Student: The target is the head decoration protein from Parasutterella, with this sequence: MAMQEKYTTGVDNLFAANQMMPVVTDVITVPAGESAMKRGTLVASTGKAVTAAADVYGVLAEDVDATKASVATVVYLTGEFNEKAMAVGTPTTGTLSVSDCKTSARKIGIFIKSNQE

The starting binder is a nanobody: EVQLVESGGGLVQPGGSLRLSCAASGFPFEFYFMSWVRQAPGKGLEWIGRILIPEYIKYNPSLESLVTISRDNSKNTLYLQMNSLRAEDTATYYCARDSAFSTPGYYYGDYWGQGTTVTVSS

Where on the target does it sit?

Tutor: It covers strands and loops that include the target's N-terminal stretch, F15 and V23, R39, A61 to D63, and A72 to Y76. All the structures and binding changes here are computed by a model, with nothing measured. Numbering is sequential along each chain, with no antibody scheme applied.

Student: What happens with S to T at position 99 and F to R at position 101, in the binder's CDR3?

Tutor: This variant is predicted to bind much more tightly and becomes the baseline for comparison. F101 only grazes the target's D63, whereas R101 forms a salt bridge with it, despite lying near the target's positive K38. T99, like the serine, makes only light contact. The binder also shifts, and its Y94 leaves the target's M3. The new charge pair plausibly helps, but neither mutation is tested alone.

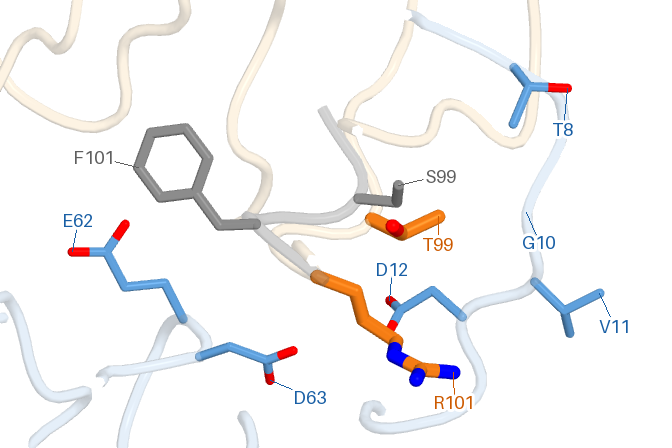
S to T at position 99 and F to R at position 101 near target D12, E62 and D63, with old side chains gray, new ones orange and target residues blue. In every panel, a dashed line is a polar contact in that particular model; the text follows the consensus of the predictions, so the two can differ.

Student: And A to Y at position 100, between those two?

Tutor: Predicted binding is far weaker, so alanine stays. A100 rests against the target's E62, and its backbone hydrogen-bonds to that of the target's D63. With tyrosine, the binder cannot be placed reliably. Such closely paired backbones probably leave too little room for a ring.

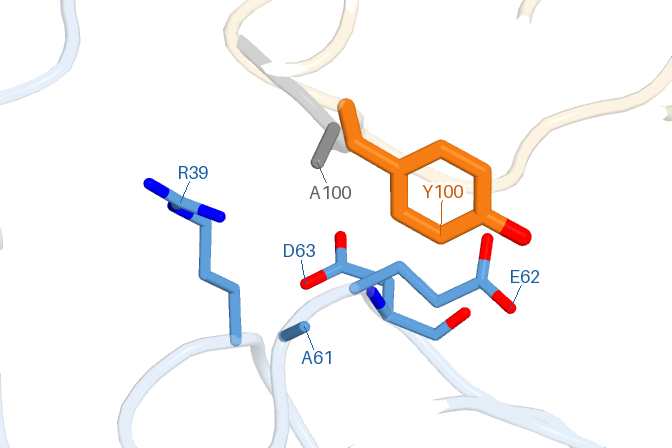
A to Y at position 100, overlaid on the earlier pose beside target R39, E62 and D63.

Student: What about D to L at position 110, further along CDR3?

Tutor: It is predicted to bind much worse and is dropped. D110 only skims the target's G10, V11 and D12, yet the leucine variant has no dependable placement. A polar side chain may suit this spot, though contacts so light do not explain the size of the loss.

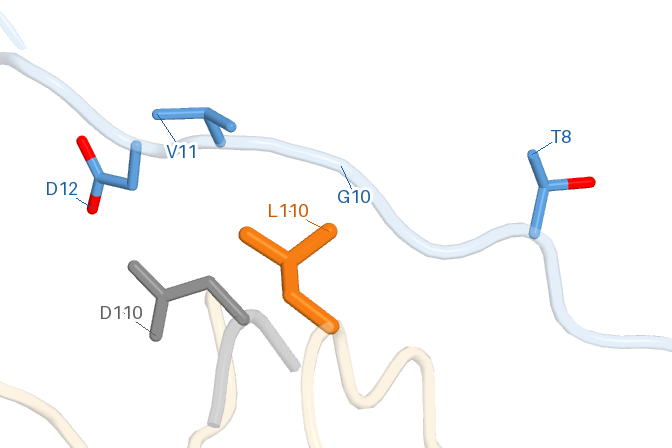
D to L at position 110, with target G10, V11 and D12.

Student: In CDR1, how does F to I at position 31 fare?

Tutor: The variant is predicted to bind better, and I31 joins the baseline. Phenylalanine lies against the target's F15, Q19, M21 and V23. Isoleucine keeps F15 and V23, along with a backbone hydrogen bond to the target's Y76, while the binder's E30 loses its hold on V23. A smaller hydrophobic group may fit this patch more comfortably, even though it touches less of it.

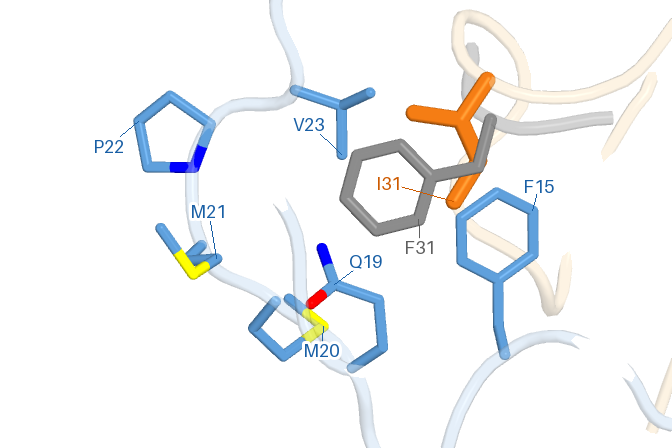
F to I at position 31, with target F15, Q19, M21 and V23.

Student: Suppose we combine F to L at position 33, Y to F at position 56 and Y to A at position 111.

Tutor: Predicted binding is much weaker, and the baseline stands. No trustworthy complex emerges. In the baseline, F33 of CDR1 meets the target's A61 and E62. Y56 of CDR2 lies along the target's A72 to V74 and hydrogen-bonds to E62 and the A72 backbone, which phenylalanine, lacking the hydroxyl, cannot do. Y111 of CDR3 has no lasting target contact but might support its loop. Any of these mutations could contribute.

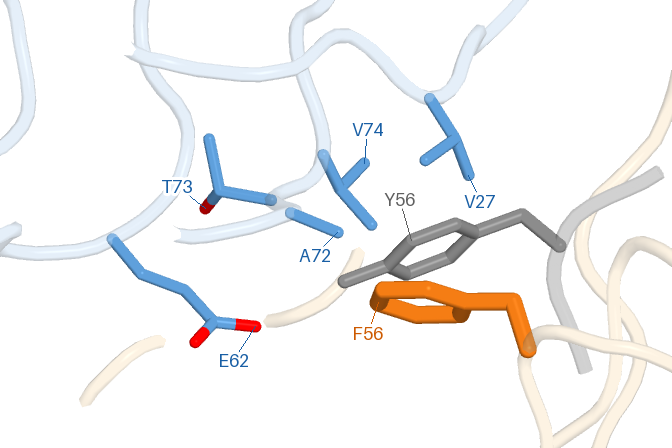
Y to F at position 56, with target E62, A72, T73 and V74.

Student: And Y to N at position 56 with K to N at position 58, both in CDR2?

Tutor: This pair is predicted to bind far more weakly and is set aside. The binder's placement becomes uncertain. Asparagine offers neither the broad ring of Y56 nor the charge that lets K58 form a salt bridge with the target's E62, so the likely cost is a looser grip around that glutamate.

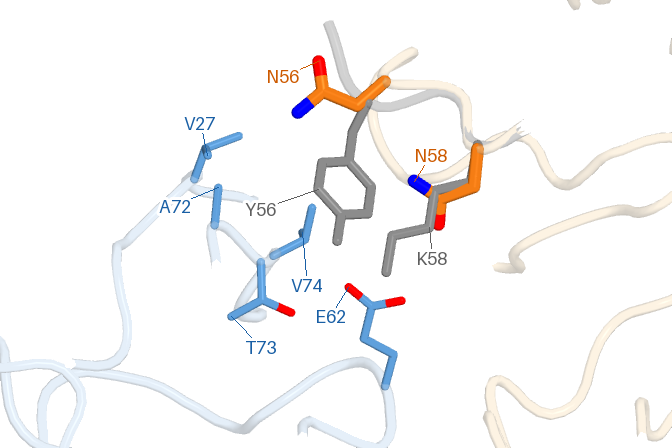
Y to N at position 56 and K to N at position 58, overlaid on the earlier pose near target E62 and V74.

Student: What comes of I to T at position 53, A to G at position 100 and G to M at position 109?

Tutor: Predicted binding is stronger, and all three enter the baseline. In CDR2, I53 brushes the target's T25 and V27, and threonine only T25. G100 gives up alanine's contacts with the target's R39 and E62 but keeps the backbone bond to D63. M109 lightly reaches the target's Y7 to T9, where glycine has no steady contact. Elsewhere, the binder's F33 gains target V74 and its D110 gains target V11, while its Y56 rests less on target A72. The gain cannot be assigned to one mutation.

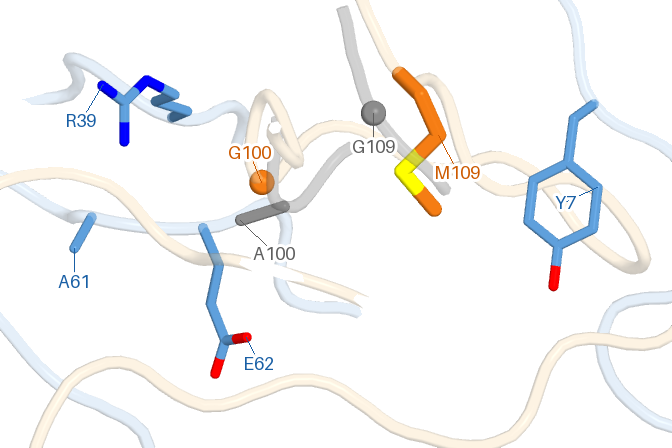
A to G at position 100 and G to M at position 109, with target Y7, R39 and E62.

Student: How about Y to N at position 106 in CDR3?

Tutor: Predicted binding is about the same, so the baseline keeps tyrosine. Y106 leans on the target's K6, while asparagine just brushes the target's Y7. The ring's contact there seems to add little.

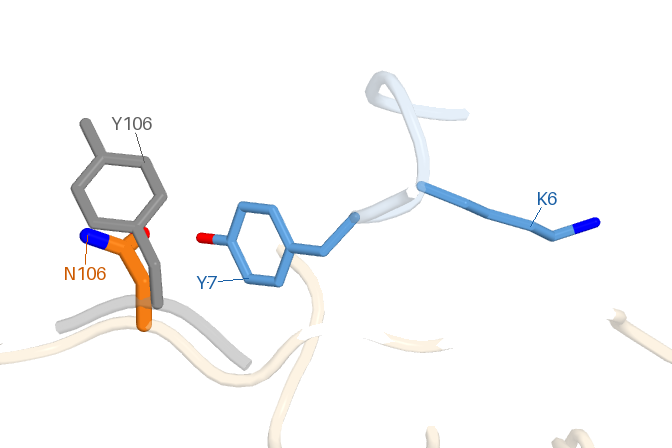
Y to N at position 106, with target K6 and Y7.

Student: What about I to Y at position 31, T to S at position 99 and R to Y at position 101?

Tutor: Together they are predicted to bind much worse, and none is kept. Y31 adds contact with the target's M20 and M21, including a hydrogen bond to the M21 backbone. S99 retains the backbone bond to target R39 but loses threonine's contact with target D12. Y101 still meets target R39 and D63, without arginine's charge. The binder's K58 also loses its salt bridge to target E62, so the added contacts may come at the expense of better ones.

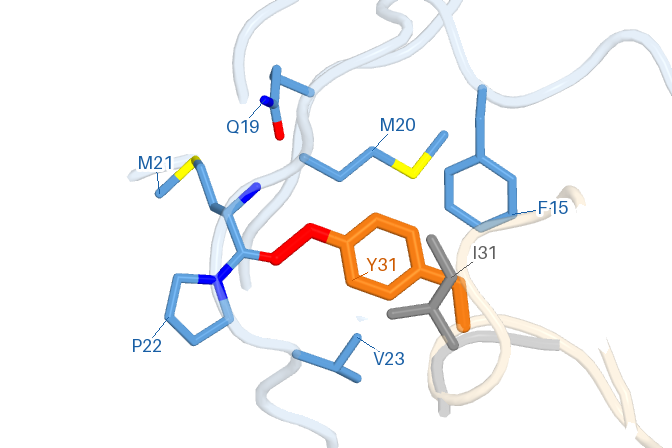
I to Y at position 31, with target F15, M20, M21 and V23.

Student: And R to L at position 101 by itself?

Tutor: That is predicted to bind more weakly, so arginine remains. R101 lies against the target's R39 and D63, and leucine trades D63 for the target's D12. The binder's D110 also loses its contact with target V11 and its hydrogen bond to the D12 backbone. A positive side chain probably suits these acidic neighbours better than a purely hydrophobic one.

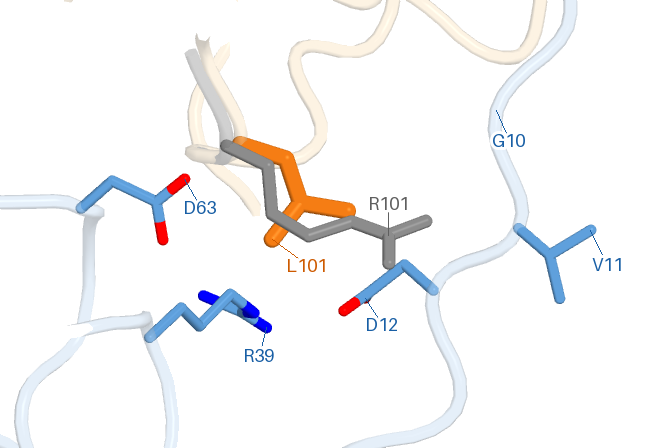
R to L at position 101, with target D12, R39 and D63.

Student: Consider Y to V at position 56, G to N at position 100 and Y to G at position 108.

Tutor: Predicted binding is far weaker, leaving the baseline in place. V56 keeps only the target's V74, losing tyrosine's hydrogen bonds, and G108 loses the contact with target T8. N100 gains a hydrogen bond to target E62, but the binder shifts, and its R50 and K58 both lose their salt bridges to that residue. The new bond apparently cannot make up for these losses.

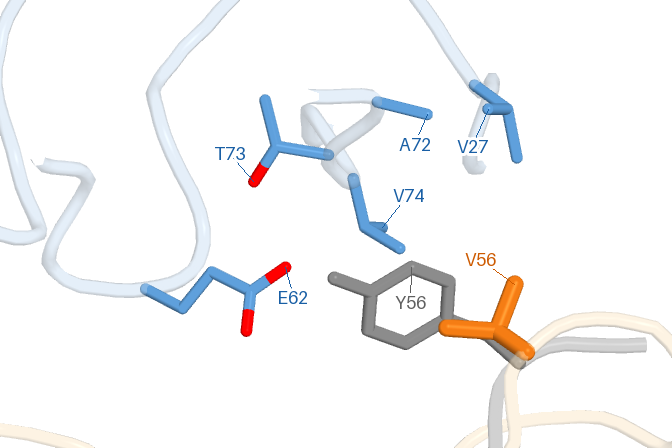
Y to V at position 56, with target E62, A72, T73 and V74.

Student: What do Y to L at position 32, T to S at position 99 and Y to N at position 106 do?

Tutor: They leave predicted binding essentially unchanged and are not adopted. In CDR1, L32 meets the target's F15 just as tyrosine does. S99 loosens from target D12 and R39, and position 106 moves from target K6 to Q4. The binder's R101 gains a salt bridge to target D63 while its D110 loses target V11 and D12, so gains and losses may cancel.

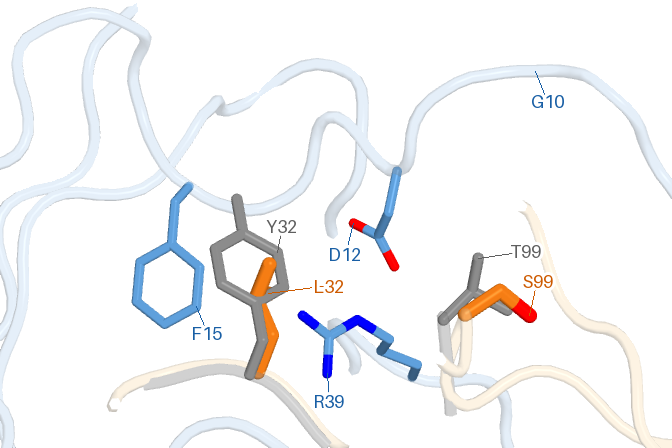
T to S at position 99 and Y to L at position 32, with target D12, F15 and R39.

Student: And R to K at position 101 with S to P at position 102?

Tutor: The variant is predicted to bind far worse and is discarded. It has no reliable bound arrangement. In the baseline, R101 contacts the target's R39 and D63, and the S102 backbone hydrogen-bonds to D63. Lysine keeps the charge but is shorter, while proline has no backbone NH and restricts the loop's shape. Either could disturb the fit.

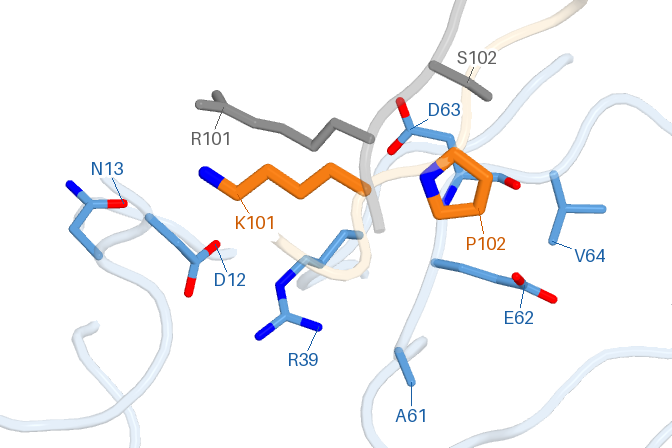
R to K at position 101 and S to P at position 102, overlaid on the earlier pose near target R39 and D63.

Student: How do I to Y at position 31, Y to N at position 106 and Y to K at position 108 compare?

Tutor: Predicted binding is weaker, so the baseline holds. Y31 adds the target's Q19 and a bond to its M21 backbone, but N106 and K108 only graze target K6 and T8, where the tyrosines sit firmly. The binder shifts, bringing its E30 back to target V23 while breaking the links from its K58 to target E62 and its S102 to target D63. Both variants with Y31 lose that K58 salt bridge, which suggests, without isolating it, that this tyrosine displaces the binder.

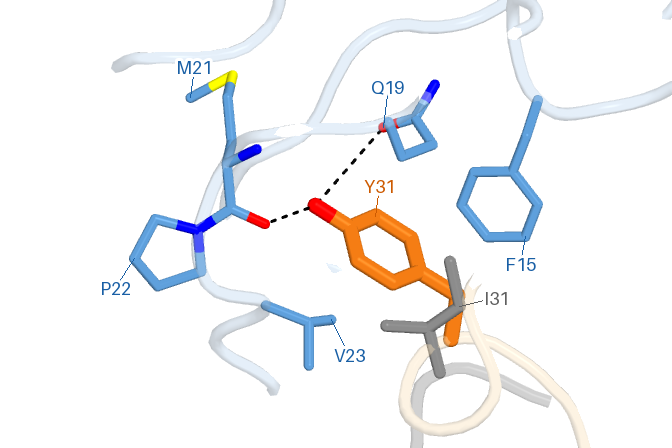
I to Y at position 31, with target F15, Q19, M21 and V23.

Student: What about Y to V at position 32, R to H at position 97 and T to Q at position 99?

Tutor: This set is predicted to bind much more weakly and is not retained. V32 no longer reaches the target's F15, and H97 loses arginine's faint touch on target D12. Q99 keeps the backbone bond to target R39 but leaves D12, and the binder's I31 loses its bond to target Y76. Valine may be too short where leucine suffices, although the CDR3 mutations could matter as much.

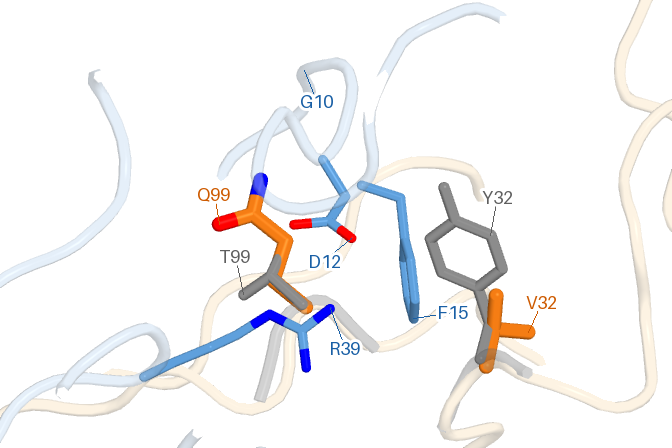
T to Q at position 99 and Y to V at position 32, with target D12, F15 and R39.

Student: And S to F at position 102 with Y to L at position 107?

Tutor: It is predicted to bind about equally well, and the baseline is unchanged. F102 preserves the hydrogen bond to the target's D63, presumably because that bond uses the binder's backbone. L107, like tyrosine, only skims the target's N-terminal stretch.

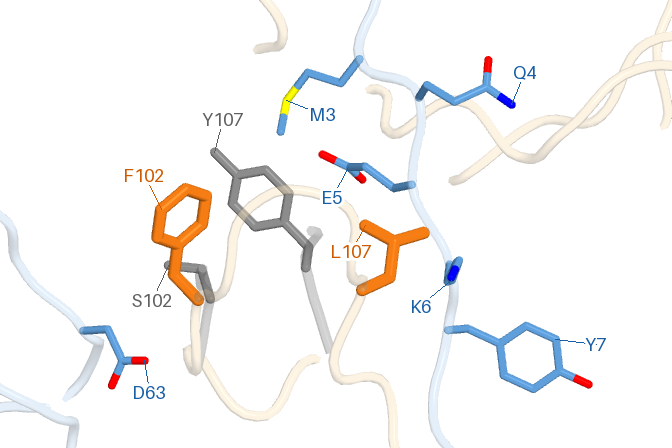
Y to L at position 107 and S to F at position 102, with target K6, Y7 and D63.

Student: What follows from R to T at position 50 and G to M at position 100?

Tutor: Much weaker predicted binding, so neither is kept. The binder cannot be positioned with confidence. Threonine cannot replace the salt bridge from R50 in CDR2 to the target's E62, and methionine may crowd the spot where G100 pairs with the target's D63 backbone.

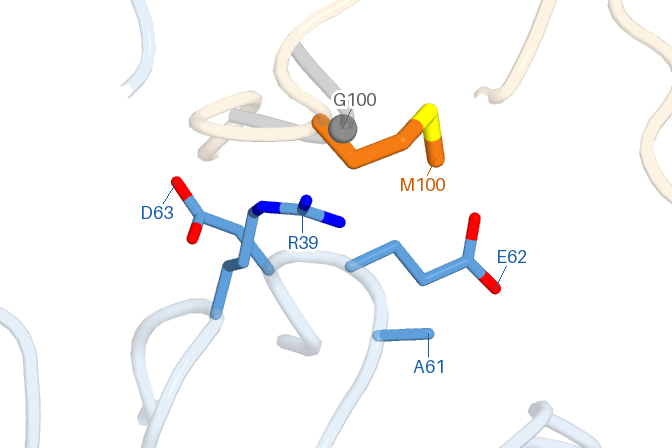
G to M at position 100, overlaid on the earlier pose beside target R39, E62 and D63.

Student: And T to N at position 99, G to R at position 100 and D to T at position 110?

Tutor: This variant is predicted to bind far worse, and the baseline stays. R100 keeps the backbone bond to target D63 and adds a salt bridge to target E62. However, N99 loses the bond to target R39, T110 loses target V11 and D12, and the binder's Y56 loses its bond to target A72. Those losses seem to outweigh the new charge pair.

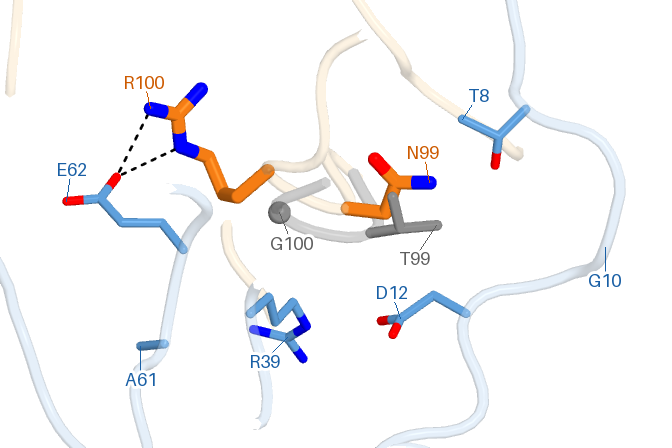
G to R at position 100 and T to N at position 99, with target D12, R39 and E62.

Student: Which design ranks highest overall?

Tutor: The one carrying I31, T53, T99, G100, R101 and M109. It has a confidently modelled interface and is predicted to bind much more tightly than the start. Its sequence is: EVQLVESGGGLVQPGGSLRLSCAASGFPFEIYFMSWVRQAPGKGLEWIGRILTPEYIKYNPSLESLVTISRDNSKNTLYLQMNSLRAEDTATYYCARDTGRSTPGYYYMDYWGQGTTVTVSS

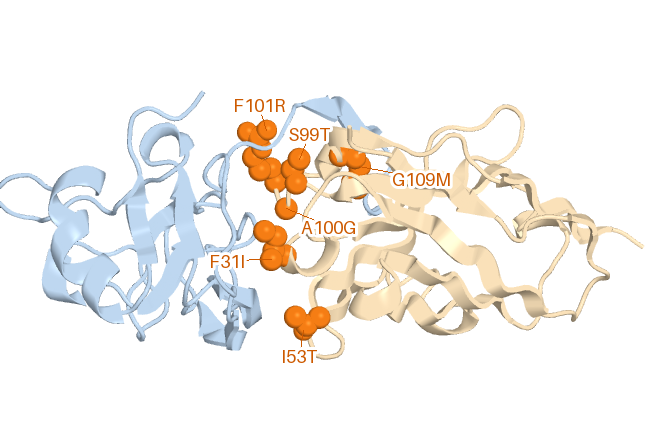
The final complex, with the target pale blue, the binder pale orange and side chains that differ from the start as orange spheres.

Student: So what does this target want from a binder?

Tutor: The predictions favor a close fit around the target's acidic E62 and D63. The binder surrounds E62 with positive R50 and K58, aromatic F33, and Y56 with its ring and hydroxyl. Along D63, the preference is for a tiny residue at 100, arginine at 101 and a backbone free to hydrogen-bond at 102.

The target's F15 and V23 suit a compact hydrophobic residue at binder position 31, with tyrosine or leucine at 32 reaching F15. The binder's T99 and D110 meet the target around D12, and aspartate is worth keeping at 110. Its framework L45, W47 and W112 cover target Y7, though no variant tests them, while its positions 106 and 107 appear tolerant.

The predictions argue against bulk at 100 and leucine at 101 or 110. Less directly, from combined mutations, they also disfavor tyrosine at 31, proline at 102, and any new contact gained by giving up the existing bonds to the target's E62.